# Reading a nanobody interface on a RelE/StbE-family toxin

The target is a type II toxin-antitoxin system mRNA interferase toxin of the RelE/StbE family, from Acidobacteriota, and the binder is a nanobody of 124 residues, numbered straight along the chain.

Target sequence: MKRIRWAAAAADDLEAIHDYLQKHYPASTKSTIHRLYDAARSLRRMPYRGRTGVTEGTRELVLAPLPYIIVYAVEQDVIHVFRVLHAAQDWQ

Starting nanobody sequence: QVQLQESGGGLVQPGGSLRLSCAASGRTSELDFMGWFRQAPGKGREFVASILVIDDSTDYTDSVKGRFTISRDNAKNTMYLQMNNLKPEDTATYYCARARVGYDFDDPSDITHWGQGTQVTVSS

Folding the sequences together gives this model.
């Protein structure tokens, strides 16, 4: 089972998503964040379940029906999570 | 900044119980792990238990499973470690710890904030 490492930007993305959900969809914030976190950690067992990413060397785990994409790379012993993006919105 | 303050350590006989508390103050996040490490004399800090703040899911090192229970009180921003059936091998300084989600909590190098520690001594 591979190790998982989050870039600071990916952890920041989760915080931004949390703050957005808390403001606009407070009843679903907890469950949505848990599902994002679990999906990212599933890459430890299934590192290639995401599609090939637009940036060379990356992969994208699409979280339908949730509108989120996890951008990551698979290395020998490590899954590097780079970003968590909203599929239909420009997150700033 | 997050500040962590442990309490509840002490001297107890084998088979006894203690309850540790860790109060967090300052800026905190639902996206954090909280948990406990311990350090016996001459050893490094070892993972004991963790709890994910957002959903209270827990994890434990094997040697404490069934004896220790981690829990939280969200309103007080306080975490607890109920330690039952204590053994001399549990003697250590216990440290409260906090890290962002996305880090491996069971590795001390990934911990972002530490408490000062509280001594637990199990002796007959």
């Amino acid at each position: 089972m591979k190790r998982i490492r989050w870039a600071a930007a990916a952890a920041d993305d989760l915080e931004a998503i949390h703050d957005y959900l808390q403001k606009h969809y407070p009843a679903s914030t907890k469950s949505t964040i848990h599902r994002l976190y679990d999906a990212a950690r599933s890459l430890r067992r299934m590192p290639y379940r995401g599609r090939t990413g637009v940036t060379e060397g990356t992969r994208e785990l699409v979280l339908a029906p949730l509108p989120y994409i996890i951008v990551y790379a698979v290395e020998q012993d490590v899954i590097h999570v780079f970003r968590v993006l909203h599929a239909a919105q420009d997150w700033q | 900044q997050v500040q962590l303050q442990e309490s509840g350590g002490g001297l107890v006989q084998p088979g006894g119980s203690l309850r540790l508390s860790c109060a967090a103050s300052g800026r905190t996040s639902e996206l954090d792990f909280m948990g406990w490490f311990r350090q016996a004399p001459g050893k490094g800090r070892e993972f004991v238990a963790s709890i994910l703040v957002i959903d209270d899911s827990t994890d434990y090192t094997d040697s404490v499973k069934g004896r220790f229970t981690i829990s939280r009180d969200n309103a007080k921003n306080t975490m607890y470690l109920q330690m039952n059936n204590l053994k001399p091998e549990d003697t250590a300084t216990y440290y409260c710890a906090r890290a962002r989600v996305g880090y491996d909590f069971d590795d001390p190098s990934d911990i972002t904030h530490w408490g000062q520690g509280t001594q637990v001594t199990v002796s007959s």

Every structure and every change in binding described here is computed, not measured, so however plausible they look, they remain predictions.

## CDR2 at position 54

The first candidate carries one mutation, I to S at position 54. When it is modeled, the complex with the target is destabilized, so the starting design stays the current lead. In that design I54 sits in CDR2 and rests against the target's K30 and I33. The model finds no reliable placement for S54, so its new contacts can't be read. A likely reason for the loss is that serine is smaller and polar, and offers little to the greasy side chain of the target's I33.

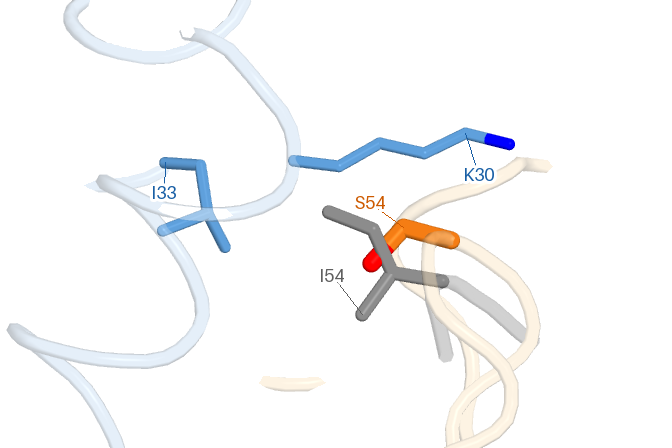
Close-up of I to S at position 54, with the old side chain in gray, the new one in orange and the target's K30 and I33 in blue. In every panel, a dashed line is a polar contact in that particular model; the text goes by what most predictions agree on, which may be fewer bonds.

## CDR3 at position 104 and its neighbors

The next candidate is D to L at position 104, in CDR3. Should it be adopted, the target is predicted to be held far more tightly, and it becomes the current lead. D104 makes a salt bridge with the target's R3. L104 gives that up and lies against the target's I4, Y37 and R41 instead, while the whole binder shifts its pose. In the new pose the backbone of L31 hydrogen-bonds to the target's Y37, the backbone of G102 does the same to the target's W6, and S57 reaches the target's H34. The price is that R100 loses its salt bridges with the target's D12 and E15, and V101 leaves Y37. The inference is that a hydrophobic side chain suits this spot, beside I4 and Y37, better than a charged one.

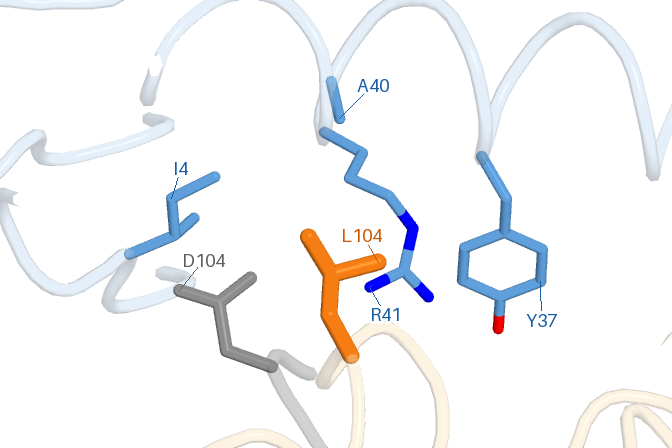
Close-up of D to L at position 104, with the old binder laid onto the new pose and the target's I4, Y37, A40 and R41 drawn.

Now three mutations come together: E to S at position 30, V to P at position 101 and L to K at position 104. They leave the binder a far weaker binder by prediction, and the current lead stands. In the lead, E30 in CDR1 hydrogen-bonds to the target's H18 and lies against it, V101 touches the target's E15, and L104 covers I4, Y37 and R41. None of the three replacements gets a trustworthy placement. Lysine puts a positive charge where the target already has R41, which may well hurt, but the three mutations can't be separated here.

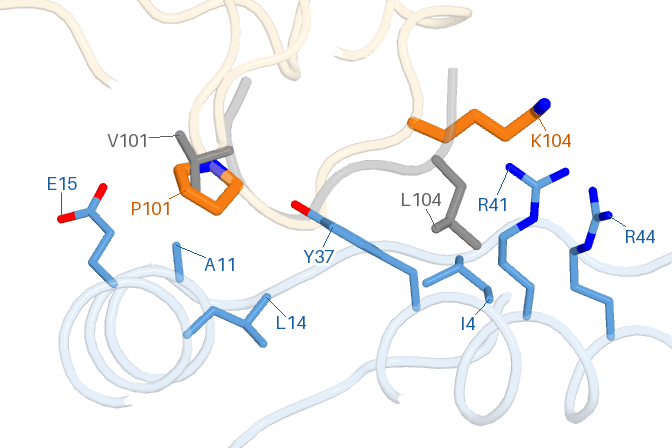
Close-up of L to K at position 104 and V to P at position 101, with the target's I4, A11, L14, E15, Y37, R41 and R44 drawn.

Another triple follows: L to T at position 31, Y to S at position 103 and L to T at position 104. As a result of these mutations, much of the predicted affinity toward the target is lost, and the lead is kept. L31, in CDR1, lies against the target's E15, H18 and I33, and its backbone hydrogen-bonds to Y37; T31 keeps only H18. The side chain of Y103 hydrogen-bonds to the backbone of the target's W6, whereas S103 just grazes Y37. T104 makes only slight contact with R5. R100 regains its salt bridges with D12 and E15, but D106, which isn't mutated, loses its salt bridge with the target's R44. All three new side chains are smaller, and the likeliest reading is that they cover the target less well, though no single one can be blamed.

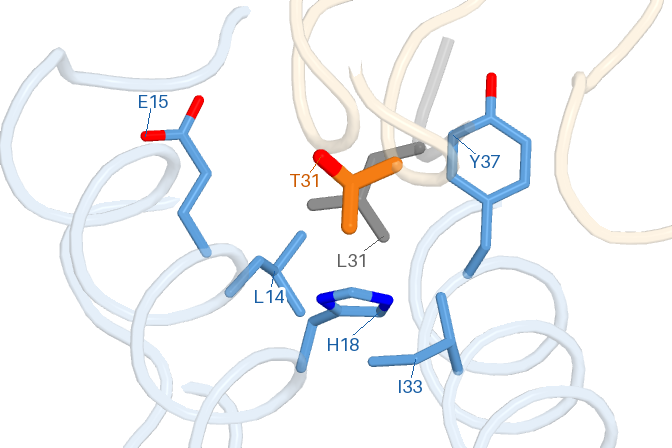
Close-up of L to T at position 31, with the target's L14, E15, H18, I33 and Y37 drawn.

The next candidate has a single mutation, G to M at position 102. With it, the predicted hold of the binder on the target loosens greatly, so the lead doesn't change. G102 has no side chain; it works through its backbone, which hydrogen-bonds to the target's W6 and Y37. M102 has no dependable position in the model. Probably there is little room for a long side chain at a point where the backbone itself meets the target.

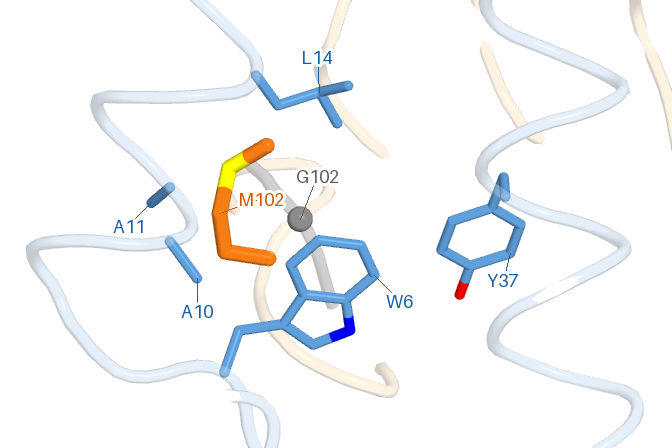
Close-up of G to M at position 102, with the target's W6, A10, A11, L14 and Y37 drawn.

One residue along is Y to D at position 103. For the binder in complex with the target, this variant is predicted to be an affinity-reducing change, and it isn't carried forward. Y103's hydrogen bond to the backbone of W6 disappears, and D103 makes only slight contact with that residue. Elsewhere R100 recovers its salt bridges with D12 and E15 and V101 returns to Y37, while the L31 and S57 hydrogen bonds vanish and L104 loses Y37. The small, charged aspartate seems a poor stand-in for a large aromatic ring next to tryptophan.

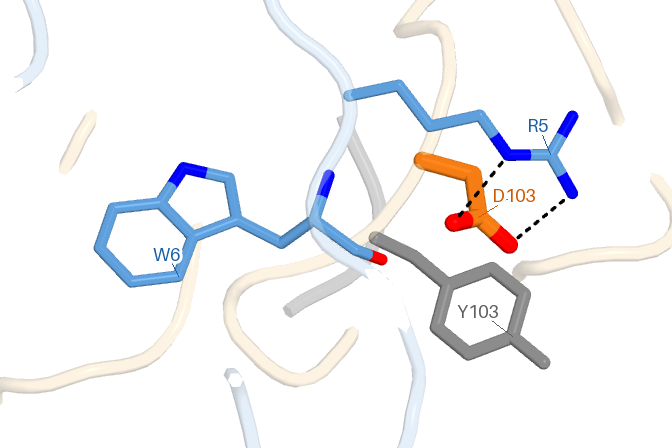
Close-up of Y to D at position 103, with the old binder laid onto the new pose and the target's R5 and W6 drawn.

The following candidate combines L to I at position 31, D to H at position 59 and G to N at position 102. When the three are modeled together, the complex with the target is strongly destabilized, and the current lead remains. Here L31 and G102 have the contacts already described, and D59, in CDR2, forms a salt bridge with the target's R41. The model can't place any of the three new side chains with confidence, so the contacts don't say which mutation does the damage. N102 does, like methionine before it, add a side chain where the lead has none.

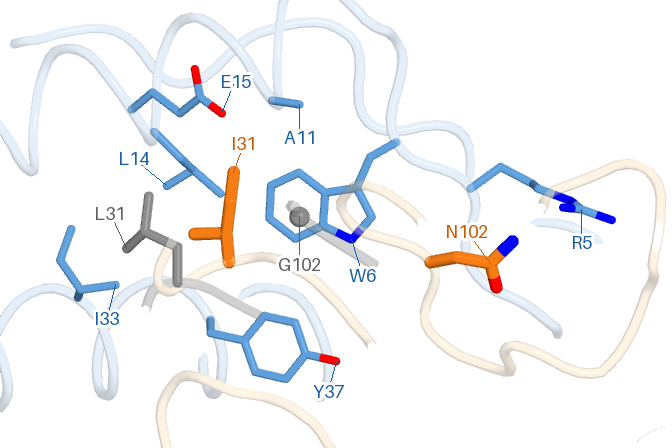
Close-up of L to I at position 31 and G to N at position 102, with the target's R5, W6, A11, L14, E15, I33 and Y37 drawn.

L to N at position 104 comes alone, which makes it a useful check on the leucine. Should it be adopted, the target is predicted to be held far more weakly, so L104 stays in the lead. Asparagine is close to leucine in size but polar. It leaves I4, Y37 and R41 and only brushes the target's R3 and R5. The hydrogen bonds from the L31 backbone to Y37 and from S57 to H34 go too, although R100 regains both salt bridges. Since size hardly changes, polarity is the probable culprit.

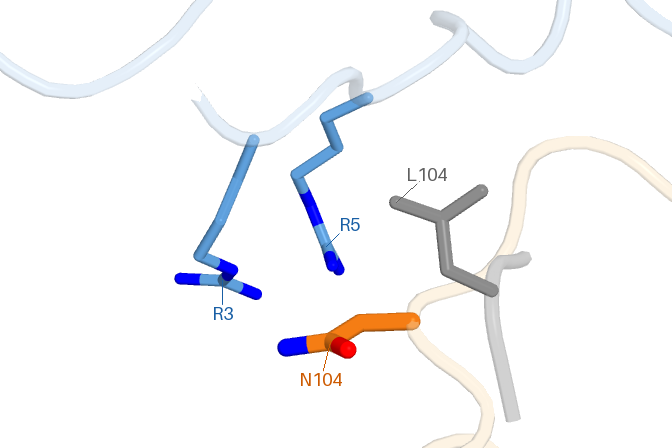
Close-up of L to N at position 104, with the old binder laid onto the new pose and the target's R3 and R5 drawn.

Position 104 is next tried with an aromatic side chain, in a triple: D to T at position 55, V to L at position 101 and L to Y at position 104. These leave the binder a weaker binder by prediction, and the lead is unchanged. D55, in CDR2, hydrogen-bonds to the target's H34; T55 still touches H34 without that bond. L101 moves from E15 to the target's L14. Y104 makes only light contact with R3 and I4, and the pose shifts. R100 and D110 gain salt bridges, yet the L31 and S57 hydrogen bonds are lost. Tyrosine's bulk may not fit where leucine does, but the other two mutations share the result.

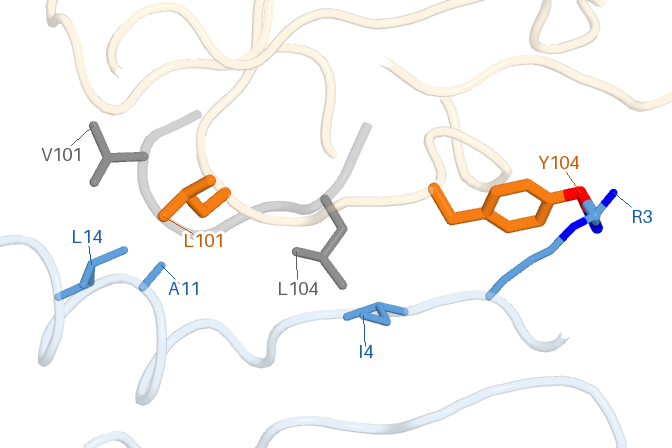
Close-up of L to Y at position 104 and V to L at position 101, with the old binder laid onto the new pose and the target's R3, I4, A11 and L14 drawn.

The next triple is E to Q at position 30, D to Q at position 59 and Y to M at position 103. As a result, predicted affinity toward the target is largely lost, and the candidate is dropped. Q30 hardly meets H18, Q59 hardly meets R41, and M103 hardly meets W6. Both glutamines remove a negative charge that faces a basic or potentially basic target residue, and methionine can't make tyrosine's side-chain hydrogen bond. Any of these could contribute, and the model doesn't divide the loss among them.

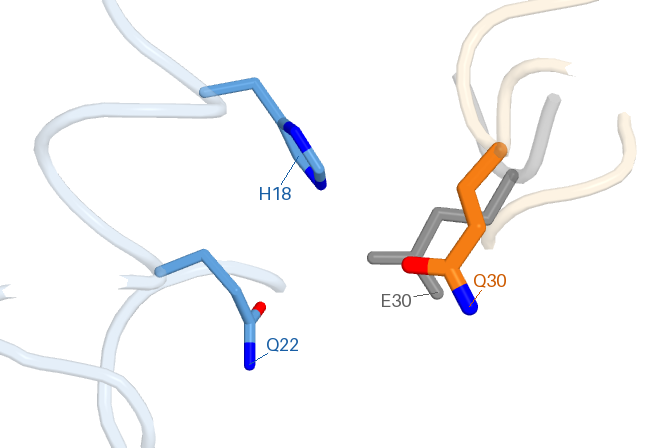
Close-up of E to Q at position 30, with the target's H18 and Q22 drawn.

## CDR2 at position 59

This candidate has one mutation, D to R at position 59. With it, the predicted hold of the binder on the target tightens, and it becomes the current lead. On paper this is surprising. D59 has a salt bridge with the target's R41, and R59 replaces it with a positive charge close to another positive charge. The longer arginine does lie against R41, but that contact doesn't clearly explain the gain, so the result is best taken as a prediction without a firm reason.

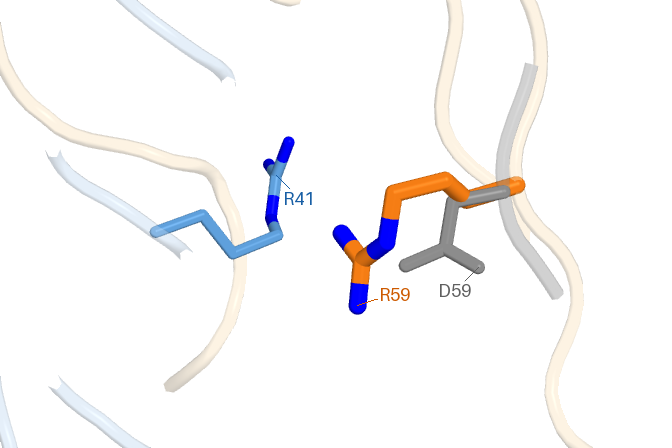
Close-up of D to R at position 59, with the target's R41 drawn.

## CDR3 and CDR1 around the new lead

Back in CDR3, the next candidate has Y to E at position 103, L to N at position 104 and D to E at position 106. For the binder in complex with the target, this triple variant is predicted to be a strongly affinity-reducing change, so the lead stays. In the lead, D106 forms salt bridges with the target's R41 and R44, and the backbone of L104 hydrogen-bonds to R41. Now E103 rests against I4 instead of bonding to the W6 backbone, and neither N104 nor E106 keeps a steady contact with the target. N104 alone weakened the earlier lead badly, so it may well matter here, but this triple doesn't isolate it.

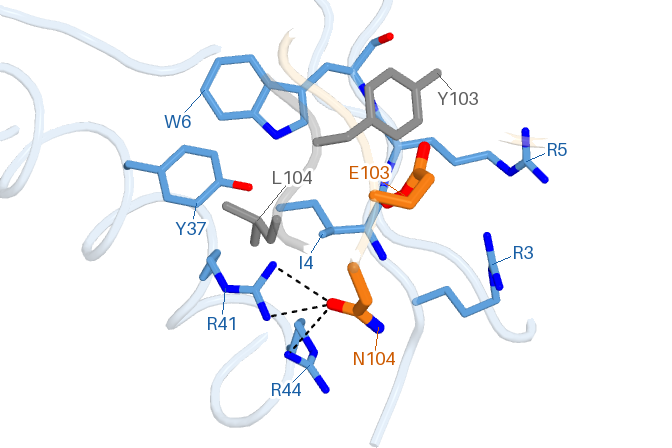
Close-up of Y to E at position 103 and L to N at position 104, with the target's R3, I4, R5, W6, Y37, R41 and R44 drawn.

Three conservative-looking mutations come next: L to I at position 31, I to L at position 54 and Y to F at position 103. When they are modeled, the complex with the target is strongly destabilized, and none is carried forward. L54 keeps K30 and I33. I31 holds on to E15 and H18 but loses L14, I33 and the backbone hydrogen bond to Y37. F103 still lies against W6 but, lacking tyrosine's hydroxyl, can't make the side-chain hydrogen bond to its backbone. The contacts point more toward positions 31 and 103 than 54, without proving it.

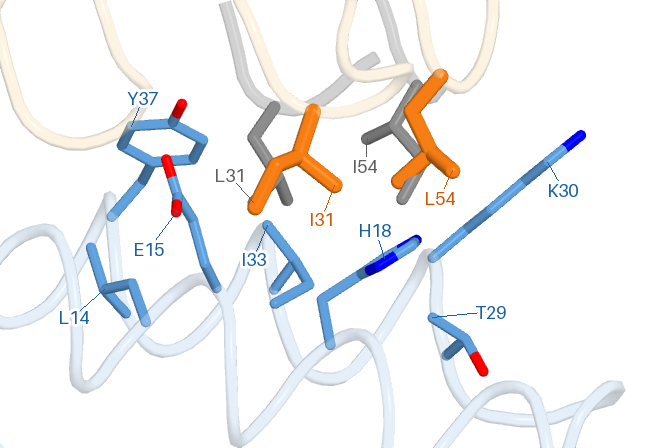
Close-up of L to I at position 31 and I to L at position 54, with the target's L14, E15, H18, T29, K30, I33 and Y37 drawn.

L to M at position 31 is tested by itself. Should it be adopted, the target is expected to be held about equally tightly; with no advantage, it doesn't replace the lead. M31 keeps L14, H18, I33 and the backbone hydrogen bond to Y37, giving up only E15. Methionine is hydrophobic and similar in size to leucine, which probably explains the tie.

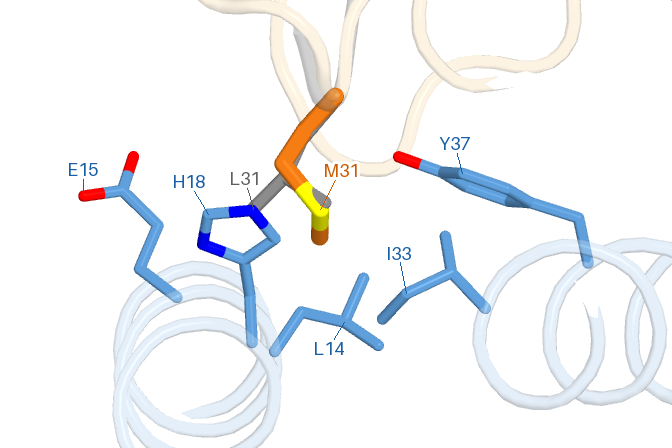
Close-up of L to M at position 31, with the target's L14, E15, H18, I33 and Y37 drawn.

G to A at position 102 is the smallest side chain that can be added there. It leaves the binder a far weaker binder by prediction, and G102 is retained. The backbone of A102 still hydrogen-bonds to W6, but no longer to Y37, and its side chain touches W6 and A11. The hydrogen bonds to the target from the backbones of L31 and L104 also go. Even one methyl group appears to be too much at this position.

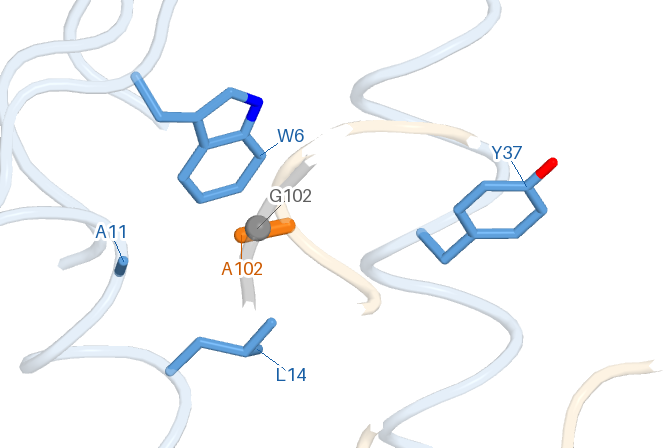
Close-up of G to A at position 102, with the target's W6, A11, L14 and Y37 drawn.

## The acidic stretch of CDR3

The next candidate changes three neighbors: F to A at position 105, D to E at position 106 and D to E at position 107. As a result, predicted affinity toward the target is gained, and this becomes the current lead. Position 105 has no steady contact before or after. E106 keeps the salt bridges with R41 and R44. D107 only skims R3, while E107 forms a salt bridge with R44. Glutamate is longer than aspartate, which may help position 107 reach an arginine, but the gain belongs to the three mutations together.

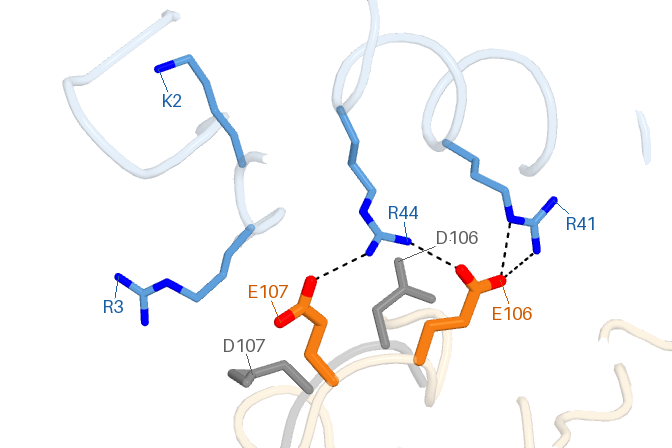
Close-up of D to E at positions 106 and 107, with the target's K2, R3, R41 and R44 drawn.

Then come V to P at position 101, L to K at position 104 and E to D at position 106. With these, the predicted hold of the binder on the target loosens greatly, and the lead is untouched. In this lead V101 lies against A11 and L14, L104 against Y37 and R41, and E106 bridges both arginines. The model commits to no position for the replacements. Lysine again brings positive charge toward R41, a plausible but unisolated cause.

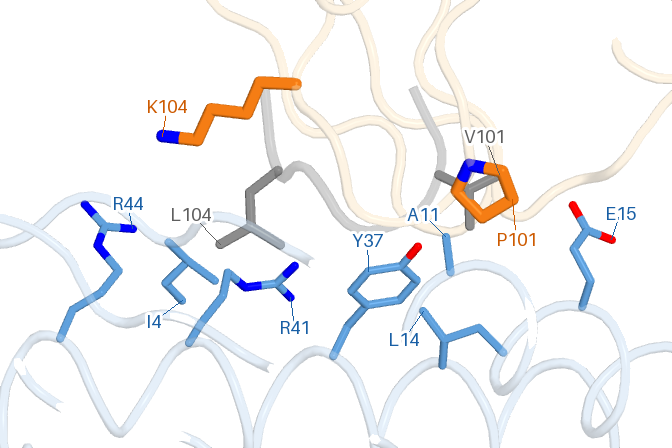
Close-up of V to P at position 101 and L to K at position 104, with the target's I4, A11, L14, E15, Y37, R41 and R44 drawn.

The following triple is E to R at position 30, L to I at position 31 and E to G at position 107. For the binder in complex with the target, it is predicted to be a strongly affinity-reducing change, and the lead holds. E30 loses its negative charge opposite H18, and G107 has no side chain to form a salt bridge with R44. The new residues have no reliable placement, so how the loss is shared stays unknown.

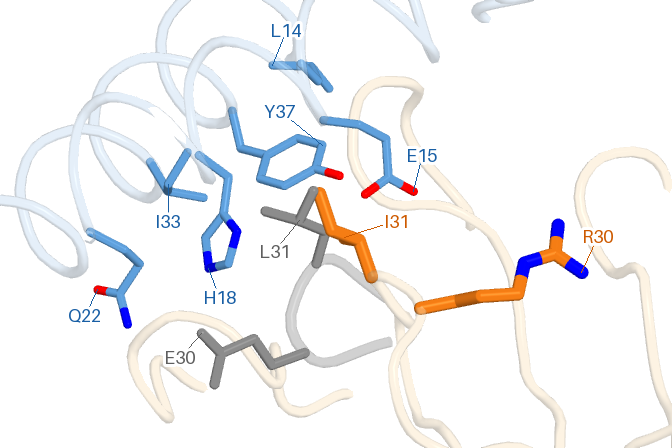
Close-up of L to I at position 31 and E to R at position 30, with the variant laid onto the earlier design's pose and the target's L14, E15, H18, Q22, I33 and Y37 drawn.

The last candidate has S to T at position 29, Y to F at position 103 and E to M at position 107. When it is modeled, the complex with the target is strongly destabilized, and it isn't kept. S29 only grazes E15 in the lead, so its contacts suggest a minor role. Y103 lies against R5 and W6 and bonds to the W6 backbone, and E107 bridges R44. Phenylalanine can't make that hydrogen bond and methionine has no charge for R44, though again the model gives no dependable placement.

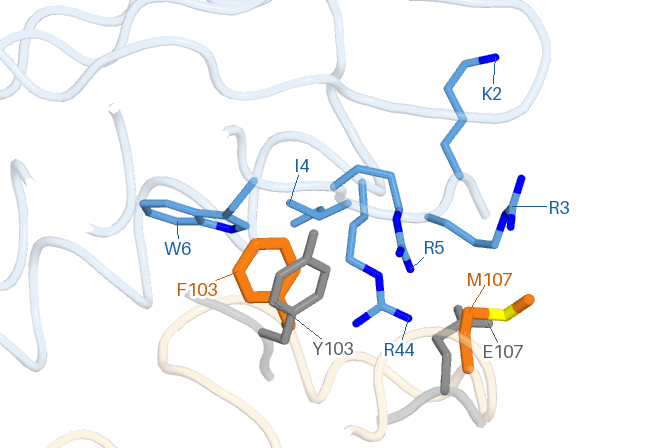
Close-up of Y to F at position 103 and E to M at position 107, with the variant laid onto the earlier design's pose and the target's K2, R3, I4, R5, W6 and R44 drawn.

The overall best is therefore the lead with R59, L104, A105, E106 and E107, predicted to bind far more strongly than the starting design.

Final nanobody sequence: QVQLQESGGGLVQPGGSLRLSCAASGRTSELDFMGWFRQAPGKGREFVASILVIDDSTRYTDSVKGRFTISRDNAKNTMYLQMNNLKPEDTATYYCARARVGYLAEEPSDITHWGQGTQVTVSS

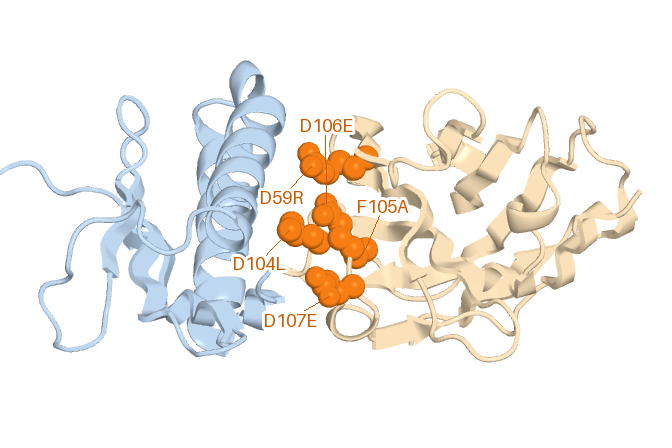
The whole final complex, with the target in pale blue, the binder in pale orange and the side chains that differ from the start as orange spheres.

## What this target wants from a binder

The predictions favor a hydrophobic core flanked by acidic side chains. Position 104 is the clearest case: leucine beats aspartate and asparagine in single swaps, and lysine, threonine and tyrosine appear only in weaker combinations. Position 31 wants a hydrophobic side chain, leucine or methionine; isoleucine and threonine occur only in losing groups, so their own effect is uncertain. At position 54, isoleucine is favored over serine, with leucine unresolved.

Position 102 should stay glycine, since both alanine and methionine alone cost a lot. Position 103 favors tyrosine, which pairs an aromatic ring with a hydrogen bond to the W6 backbone. Aspartate is worse there by itself, and no other replacement tried, phenylalanine included, appears in a candidate that holds up.

Toward the target's R41 and R44, glutamates at 106 and 107 are favored as part of a set, and glutamate at 30 is worth keeping opposite H18, though it was never tested alone. Charge matching isn't a complete guide, however: arginine at 59 helps despite sitting near R41, and the salt bridges of R100 with D12 and E15 often return in weaker variants. What the predictions advise against is polar or charged residues at 104, any side chain at 102, and trading the contacts around W6 and Y37 for an extra salt bridge elsewhere.